Variants of an antibody Fv against ThiS

The target is the thiamine biosynthesis protein ThiS from Acidobacteriota.

Target sequence: MQHATESTFRIVVNGESREVRAGETIAGLVRTLELDPGRLAIELDRRIVKRTAWAATALSEGARLEIVQFVGGG

Starting Fv, numbered sequentially along each chain: VH: QITLKESGPTLVKPTQTLTLTCTVSGFSLTLAYIHWIRQPPGKALEWLGVISIHGYTDYNAAFMSRLTITKDNSKNQVVLTMNNMDPVDTATYYCARLNHFIWAFVYWGQGTLVTVSS VL: DIQMTQSPSSLSASVGDRVTITCKASQDINGDLAWYQQKPGKAPKLLIYDASNLHTGVPDRFSGSGYGTDFTFTISSLQPEDIATYFCQQDKSYPWTFGQGTKLEIK

A model of the two together, with the target as the first chain:
Amino acid sequence: MQHATESTFRIVVNGESREVRAGETIAGLVRTLELDPGRLAIELDRRIVKRTAWAATALSEGARLEIVQFVGGG
Amino acid sequence: QITLKESGPTLVKPTQTLTLTCTVSGFSLTLAYIHWIRQPPGKALEWLGVISIHGYTDYNAAFMSRLTITKDNSKNQVVLTMNNMDPVDTATYYCARLNHFIWAFVYWGQGTLVTVSS
Amino acid sequence: DIQMTQSPSSLSASVGDRVTITCKASQDINGDLAWYQQKPGKAPKLLIYDASNLHTGVPDRFSGSGYGTDFTFTISSLQPEDIATYFCQQDKSYPWTFGQGTKLEIK
């Protein structure tokens, strides 16, 4: 697939603005941030999103994510 | 040990507002999703809503107009408020903690029966 | 809303019997289904998550299977302590919904 190098939009992750590529998903963001998906809880626009739904959940301009990382494998 | 316990009135008159408190121990509410679920006698469980780690809420649309969930992290309390109670709202009310790794309710309170009658 | 329909509503079996309970979702829920056991006057106890994964500490006579809309819960050899109501729950979409339950009794 052709890379959309010019198409980006802004989201907010844990209160900080970040640019992402068009078509980015929660799963893709977790990979880009190099986070362990097995140790996270994610809220998108004030709703929790189940880990198995992250790959199917596209991000949109102005999306607000809260990513909570749990230590100790719990 | 992780515990949840519901407290509040056991008898409410029709049209009154129910307030139930879920008191938690053994974990921080800043790291947990707390749900309210009720069970009318002899019937299926009904999911009422959730309050997130950051205090955001999502409600079952069937109850949304009269339901509020709040929490106080420092007091280890999650509060359910339900307005305009009716006899059909007679049920055992539970608070439960979602295990967000397996996406299932592992920890439940013991439940409290609320009867709505004159 | 996704409706969860269980079969049968009640069941009577002997110790040692194989018991099967089914749960049908009104629309595709992938594998987003849990099974709970509830004894009178008690809160539900988680047995199975994600349709087929046994929760820690649950005896291996309990199992689950299914994907999409049709799910099965099995007790391979019924024990006296298994007298309870069993129900499924979907977590695919809000509102999360529960089956009406299957009351299991020992003959």

Every structure and every effect on binding described here comes from computation, not from experiment.

The mutant bearing heavy-chain Y56G is predicted to stick to the target less well than its parent, the starting Fv. Tyr56 rests against target Arg46, and glycine has no side chain to replace the ring. The mutant cannot be placed reliably on the target, so the lost packing is only a likely cause.

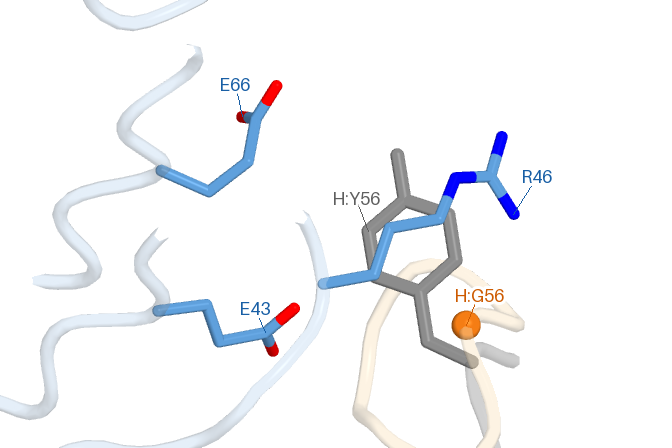
Heavy-chain Y56G, with the old side chain in gray, the new residue in orange, and target Glu43, Arg46 and Glu66 in blue. Here and below, any dashes link polar atoms that lie close in one sampled model; the text follows the consensus of the predictions, so the two can differ.

Our model estimates that heavy-chain H54Y diminishes binding. His54 hydrogen-bonds to target Glu43 and lies against both it and Glu66. The larger tyrosine may not fit between these acids, though there is no dependable structure to show it.

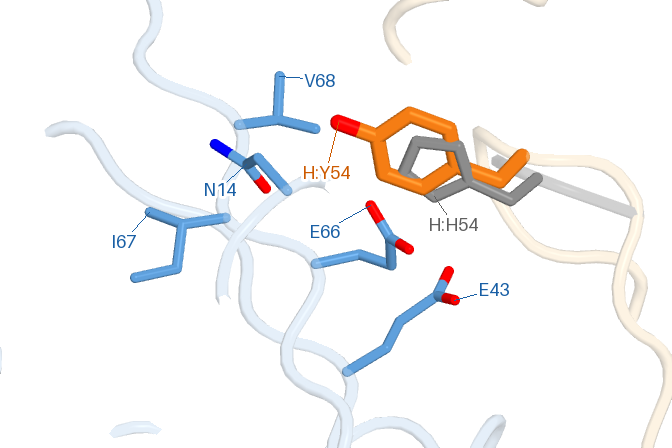
Heavy-chain H54Y near target Asn14, Glu43, Glu66 and Val68.

With heavy-chain F101Y, predicted binding roughly holds, and the parent stays. Phe101 touches target Gly38, Arg39, Phe70 and Gly74. Tyrosine keeps only Gly38 and Arg39, but a new contact between heavy-chain Val50 and target Ile48 may compensate.

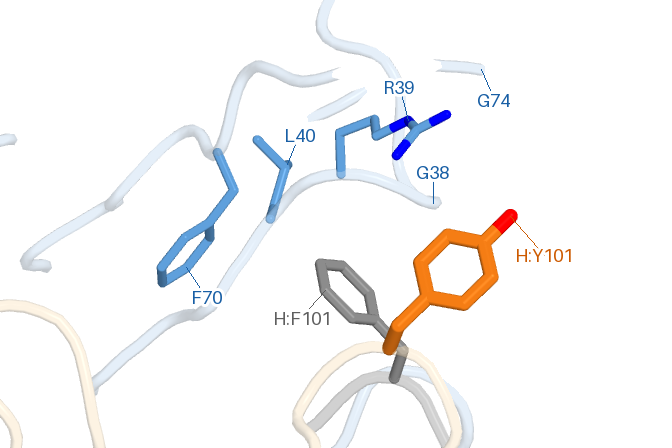
Heavy-chain F101Y near target Gly38, Arg39, Phe70 and Gly74.

In the heavy-chain S52R mutant, modelled binding is about as strong as in the parent. A hydrogen bond to target Glu43 becomes a salt bridge, and the arginine also reaches Glu66. The Fv shifts, however, gaining some contacts and losing others, including that of heavy-chain Tyr56 with target Arg46. These changes appear to cancel, and the edit is not kept.

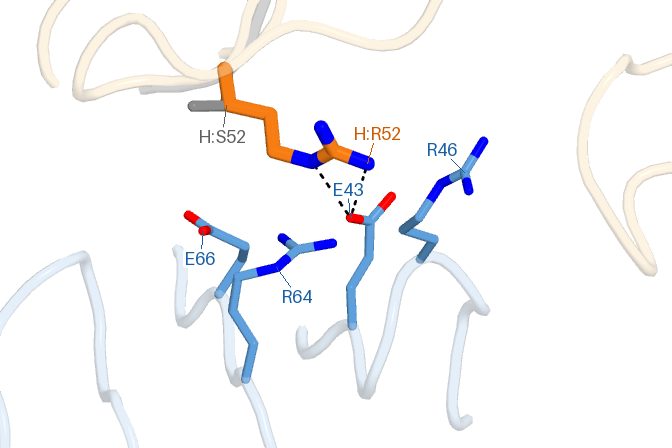
Heavy-chain S52R, with the old binder laid onto the new pose, near target Glu43, Arg46 and Glu66.

Heavy-chain H100V is predicted to make the Fv stickier toward the target. Valine keeps histidine's contacts with target Ala41 and Phe70 and adds Ile48. All are nonpolar, so a branched hydrocarbon probably suits them better than a polar ring. Although heavy-chain Ser52 loses its hydrogen bond to target Glu43, this mutant becomes the parent.

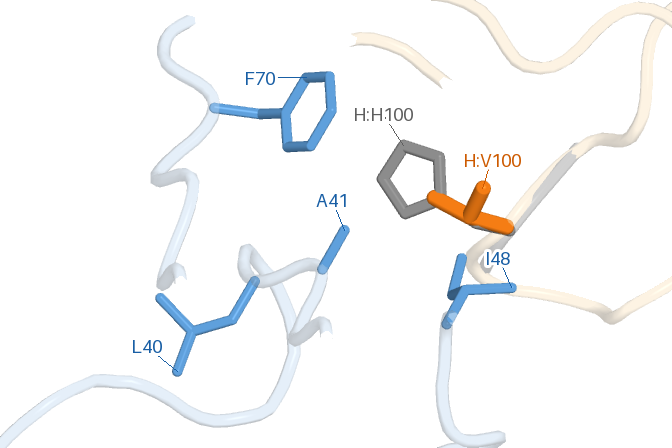
Heavy-chain H100V near target Ala41, Ile48 and Phe70.

The computed change in binding for heavy-chain F101V is a decrease. The parent's ring spans target Gly38, Arg39 and Phe70, whereas valine meets only Gly73. It seems too small to cover the same surface.

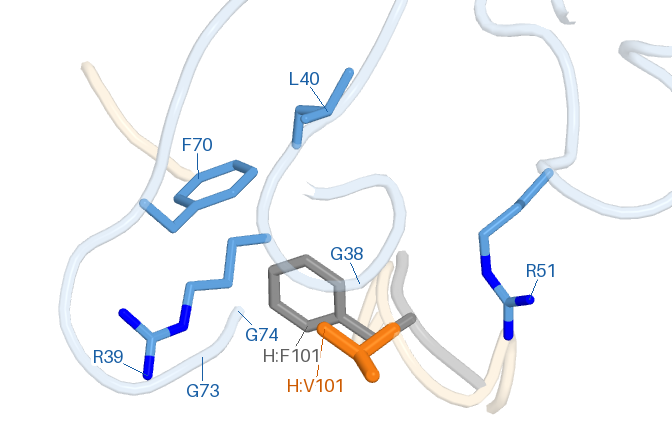
Heavy-chain F101V near target Gly38, Arg39, Phe70 and Gly73.

The Fv bearing heavy-chain S52E is expected to hold the target less well than the parent. Ser52 only grazes target Glu43 at this stage, and glutamate puts a second negative charge beside it, which probably repels. Heavy-chain Leu31 and Asp58 also lose their packing against target Phe70 and Arg47, respectively.

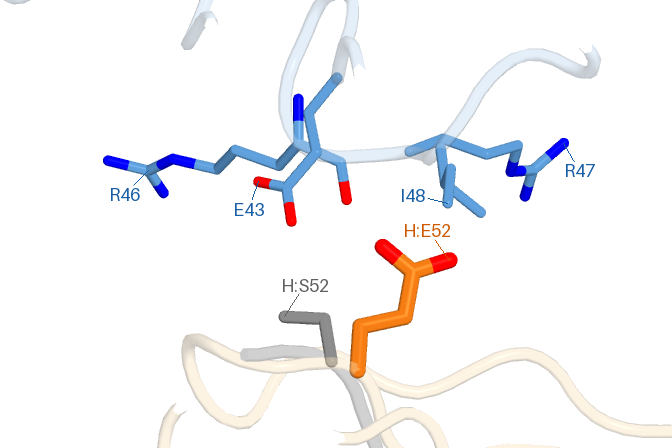
Heavy-chain S52E near target Glu43, Arg46, Arg47 and Ile48.

Our model estimates that heavy-chain Y33V and W103F together boost binding. Val33 gives up tyrosine's hydrogen bond and packing with target Glu43 and scarcely reaches Ile48, while Phe103 covers target Ile48, Val49 and Lys50 as tryptophan does. Target Glu43 gains hydrogen bonds with heavy-chain Ser52 and the Ile53 backbone, plus packing from His54. Removing bulk may let that loop, CDR-H2, settle around the acid, but neither edit is tested alone. Both pass into the parent.

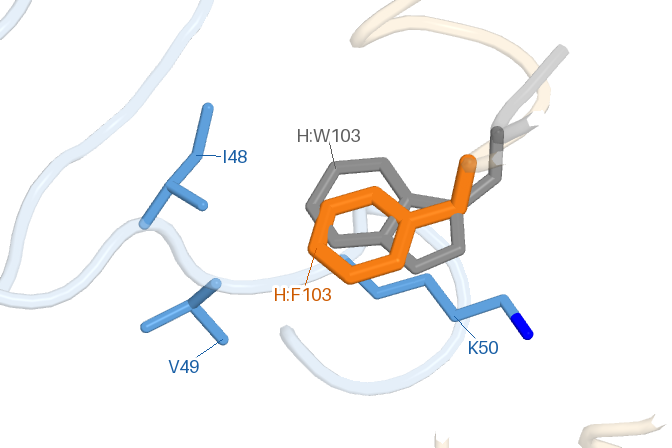
Heavy-chain W103F near target Ile48, Val49 and Lys50.

With heavy-chain F101I, predicted binding worsens. Isoleucine retains target Arg39 but loses Gly38 and Phe70, and a new hydrogen bond from heavy-chain Arg97 to the backbone of target Gly74 does not make up the difference. As with valine, a branched side chain seems a poor substitute for a flat ring here.

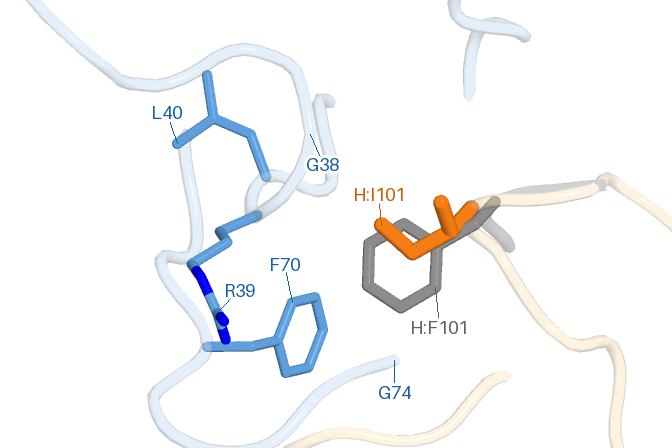
Heavy-chain F101I near target Gly38, Arg39, Phe70 and Gly74.

In the heavy-chain S52H mutant, modelled binding is stronger than in the parent. Histidine trades serine's hydrogen bond to target Glu43 for one to the Ile48 backbone, and leans on Arg47. Heavy-chain Val33, Ile53 and Tyr56 gain packing against target Ile48, Glu43 and Arg47, respectively. A compact ring that both packs and hydrogen-bonds appears to tighten the whole patch, and the edit is carried forward.

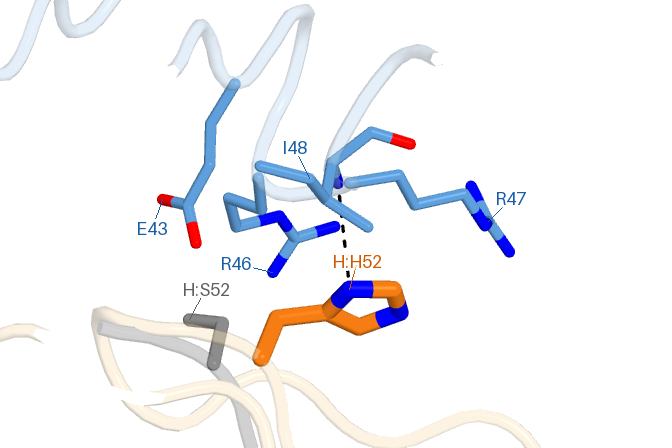
Heavy-chain S52H near target Glu43, Arg47 and Ile48.

Heavy-chain H52S with light-chain D91Y is predicted to leave the Fv far less sticky. Serine recovers its bond to target Glu43 but forfeits the contacts that came with histidine. Tyr91 hardly meets target Lys50, where aspartate packs and forms a salt bridge. Undoing S52H presumably explains part of the drop, and the missing charge pair probably adds to it.

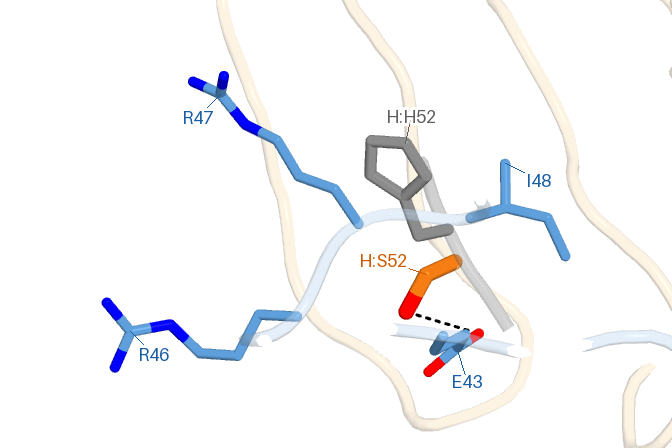
Heavy-chain H52S near target Glu43, Arg47 and Ile48.

The computed change in binding for heavy-chain L31V is essentially none. Valine keeps leucine's contact with target Phe70 and adds target Val68, with no evident benefit. The parent retains leucine.

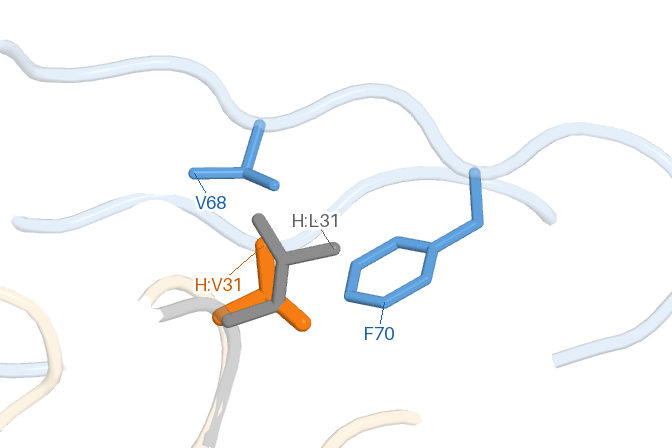
Heavy-chain L31V near target Val68 and Phe70.

The mutant bearing heavy-chain H52G is predicted to bind less well than the parent. Glycine loses histidine's packing on target Arg47 and its bond to the Ile48 backbone, and only brushes Glu43. Heavy-chain Ile53, His54 and Tyr56 lose contacts too, which suggests that His52 supports its neighbours in the loop.

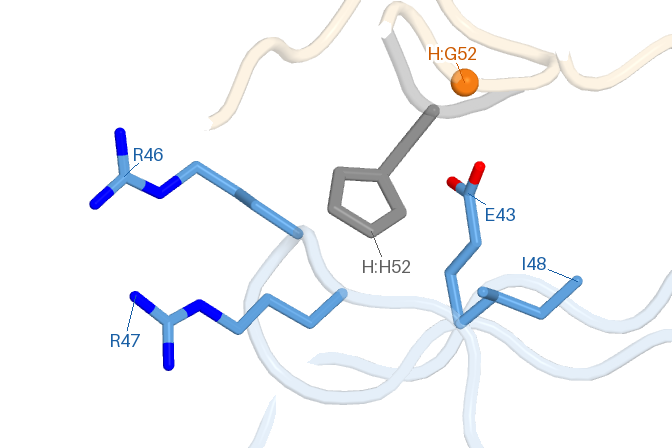
Heavy-chain H52G near target Glu43, Arg47 and Ile48.

Our model estimates that heavy-chain V33Q and F103Y together greatly diminish binding. Gln33 all but loses valine's contact with target Ile48, and Tyr103 keeps target Ile48 and Lys50 but not Val49. Other losses include the hydrogen bond from heavy-chain His52 to the target backbone. Both edits bring polar groups to a nonpolar patch, a plausible cause, although their shares cannot be separated.

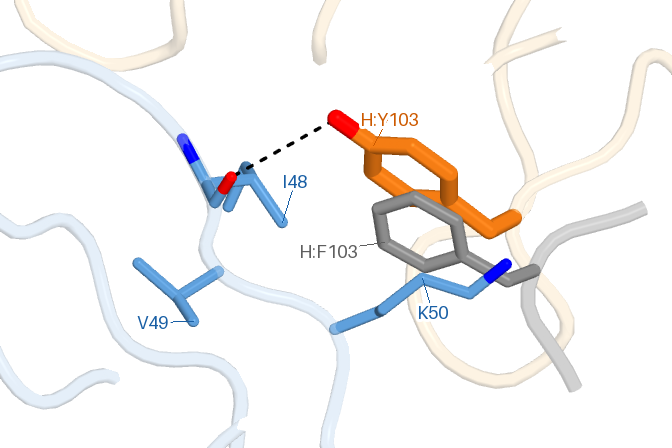
Heavy-chain F103Y near target Ile48, Val49 and Lys50.

With heavy-chain D58S and light-chain D50K, predicted binding worsens sharply. In the parent, these aspartates form salt bridges with target Arg47 and Lys50, respectively. Serine removes one negative charge and lysine reverses the other, probably turning attraction into repulsion. No trustworthy structure emerges, and neither edit can be blamed alone.

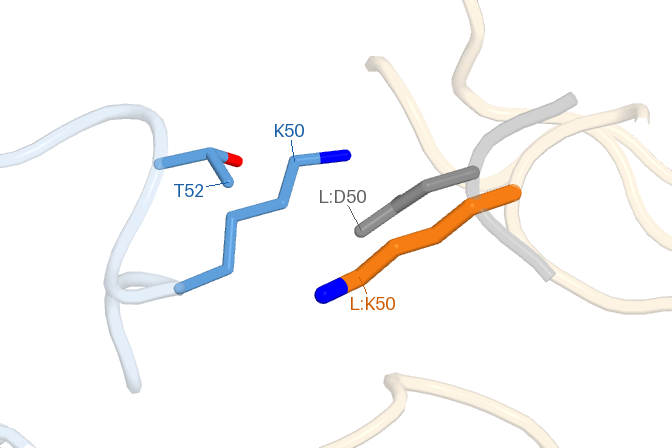
Light-chain D50K near target Lys50 and Thr52.

In the heavy-chain Y56W mutant, modelled binding is weaker than in the parent. Tyr56 lies against target Arg46 and Arg47 and hydrogen-bonds to the latter, while tryptophan keeps only Arg46. Heavy-chain Ile53 and Val100 also lose packing against target Glu43 and Ile48, respectively. Since glycine also fares worse, the site seems to favor tyrosine's particular size and hydroxyl.

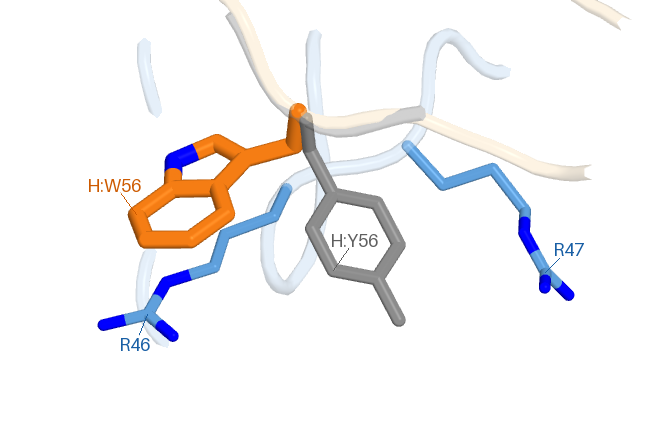
Heavy-chain Y56W near target Arg46 and Arg47.

The best design overall carries heavy-chain Y33V, S52H, H100V and W103F. It is predicted to bind far better than the starting Fv, and its interface is modelled with confidence.

Final sequence: VH: QITLKESGPTLVKPTQTLTLTCTVSGFSLTLAVIHWIRQPPGKALEWLGVIHIHGYTDYNAAFMSRLTITKDNSKNQVVLTMNNMDPVDTATYYCARLNVFIFAFVYWGQGTLVTVSS VL: DIQMTQSPSSLSASVGDRVTITCKASQDINGDLAWYQQKPGKAPKLLIYDASNLHTGVPDRFSGSGYGTDFTFTISSLQPEDIATYFCQQDKSYPWTFGQGTKLEIK

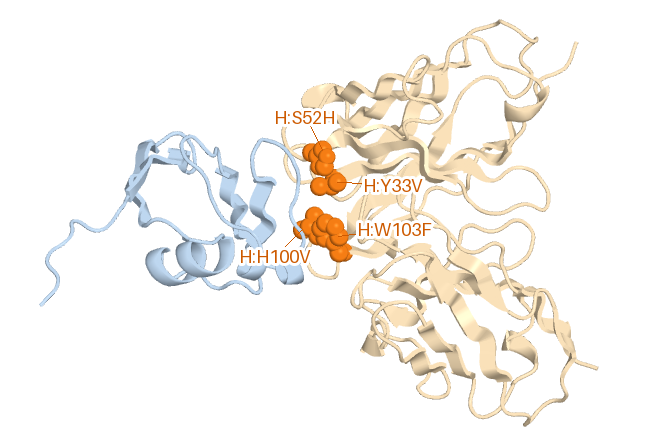
The whole final complex, with the target in pale blue, the Fv in pale orange and the side chains that differ from the start as orange spheres.

The predictions favor a binder that covers target Ala41, Ile48, Val49 and Phe70 with nonpolar side chains matched to each site. On the heavy chain, that means valine at 100, valine at 33 together with phenylalanine at 103, and an aromatic ring at 101, either phenylalanine or tyrosine. Leucine and valine serve about equally at 31.

Around the target's charged residues, they favor heavy-chain His52 against target Arg47 and the Ile48 backbone, heavy-chain His54 on target Glu43, and heavy-chain Tyr56 across target Arg46 and Arg47. Acids complete the interface, with heavy-chain Asp58 paired to target Arg47 and light-chain Asp32, Asp50 and Asp91 around target Lys50, although the evidence for them comes only from contacts and combined edits.

On the heavy chain, the predictions disfavor an acid at 52, glycine at 52 or 56, larger rings at 54 or 56, branched aliphatic residues at 101, and more polar residues at 33 and 103 together. An added contact or salt bridge is not enough by itself, so each edit is best judged along with what its neighbours gain or lose.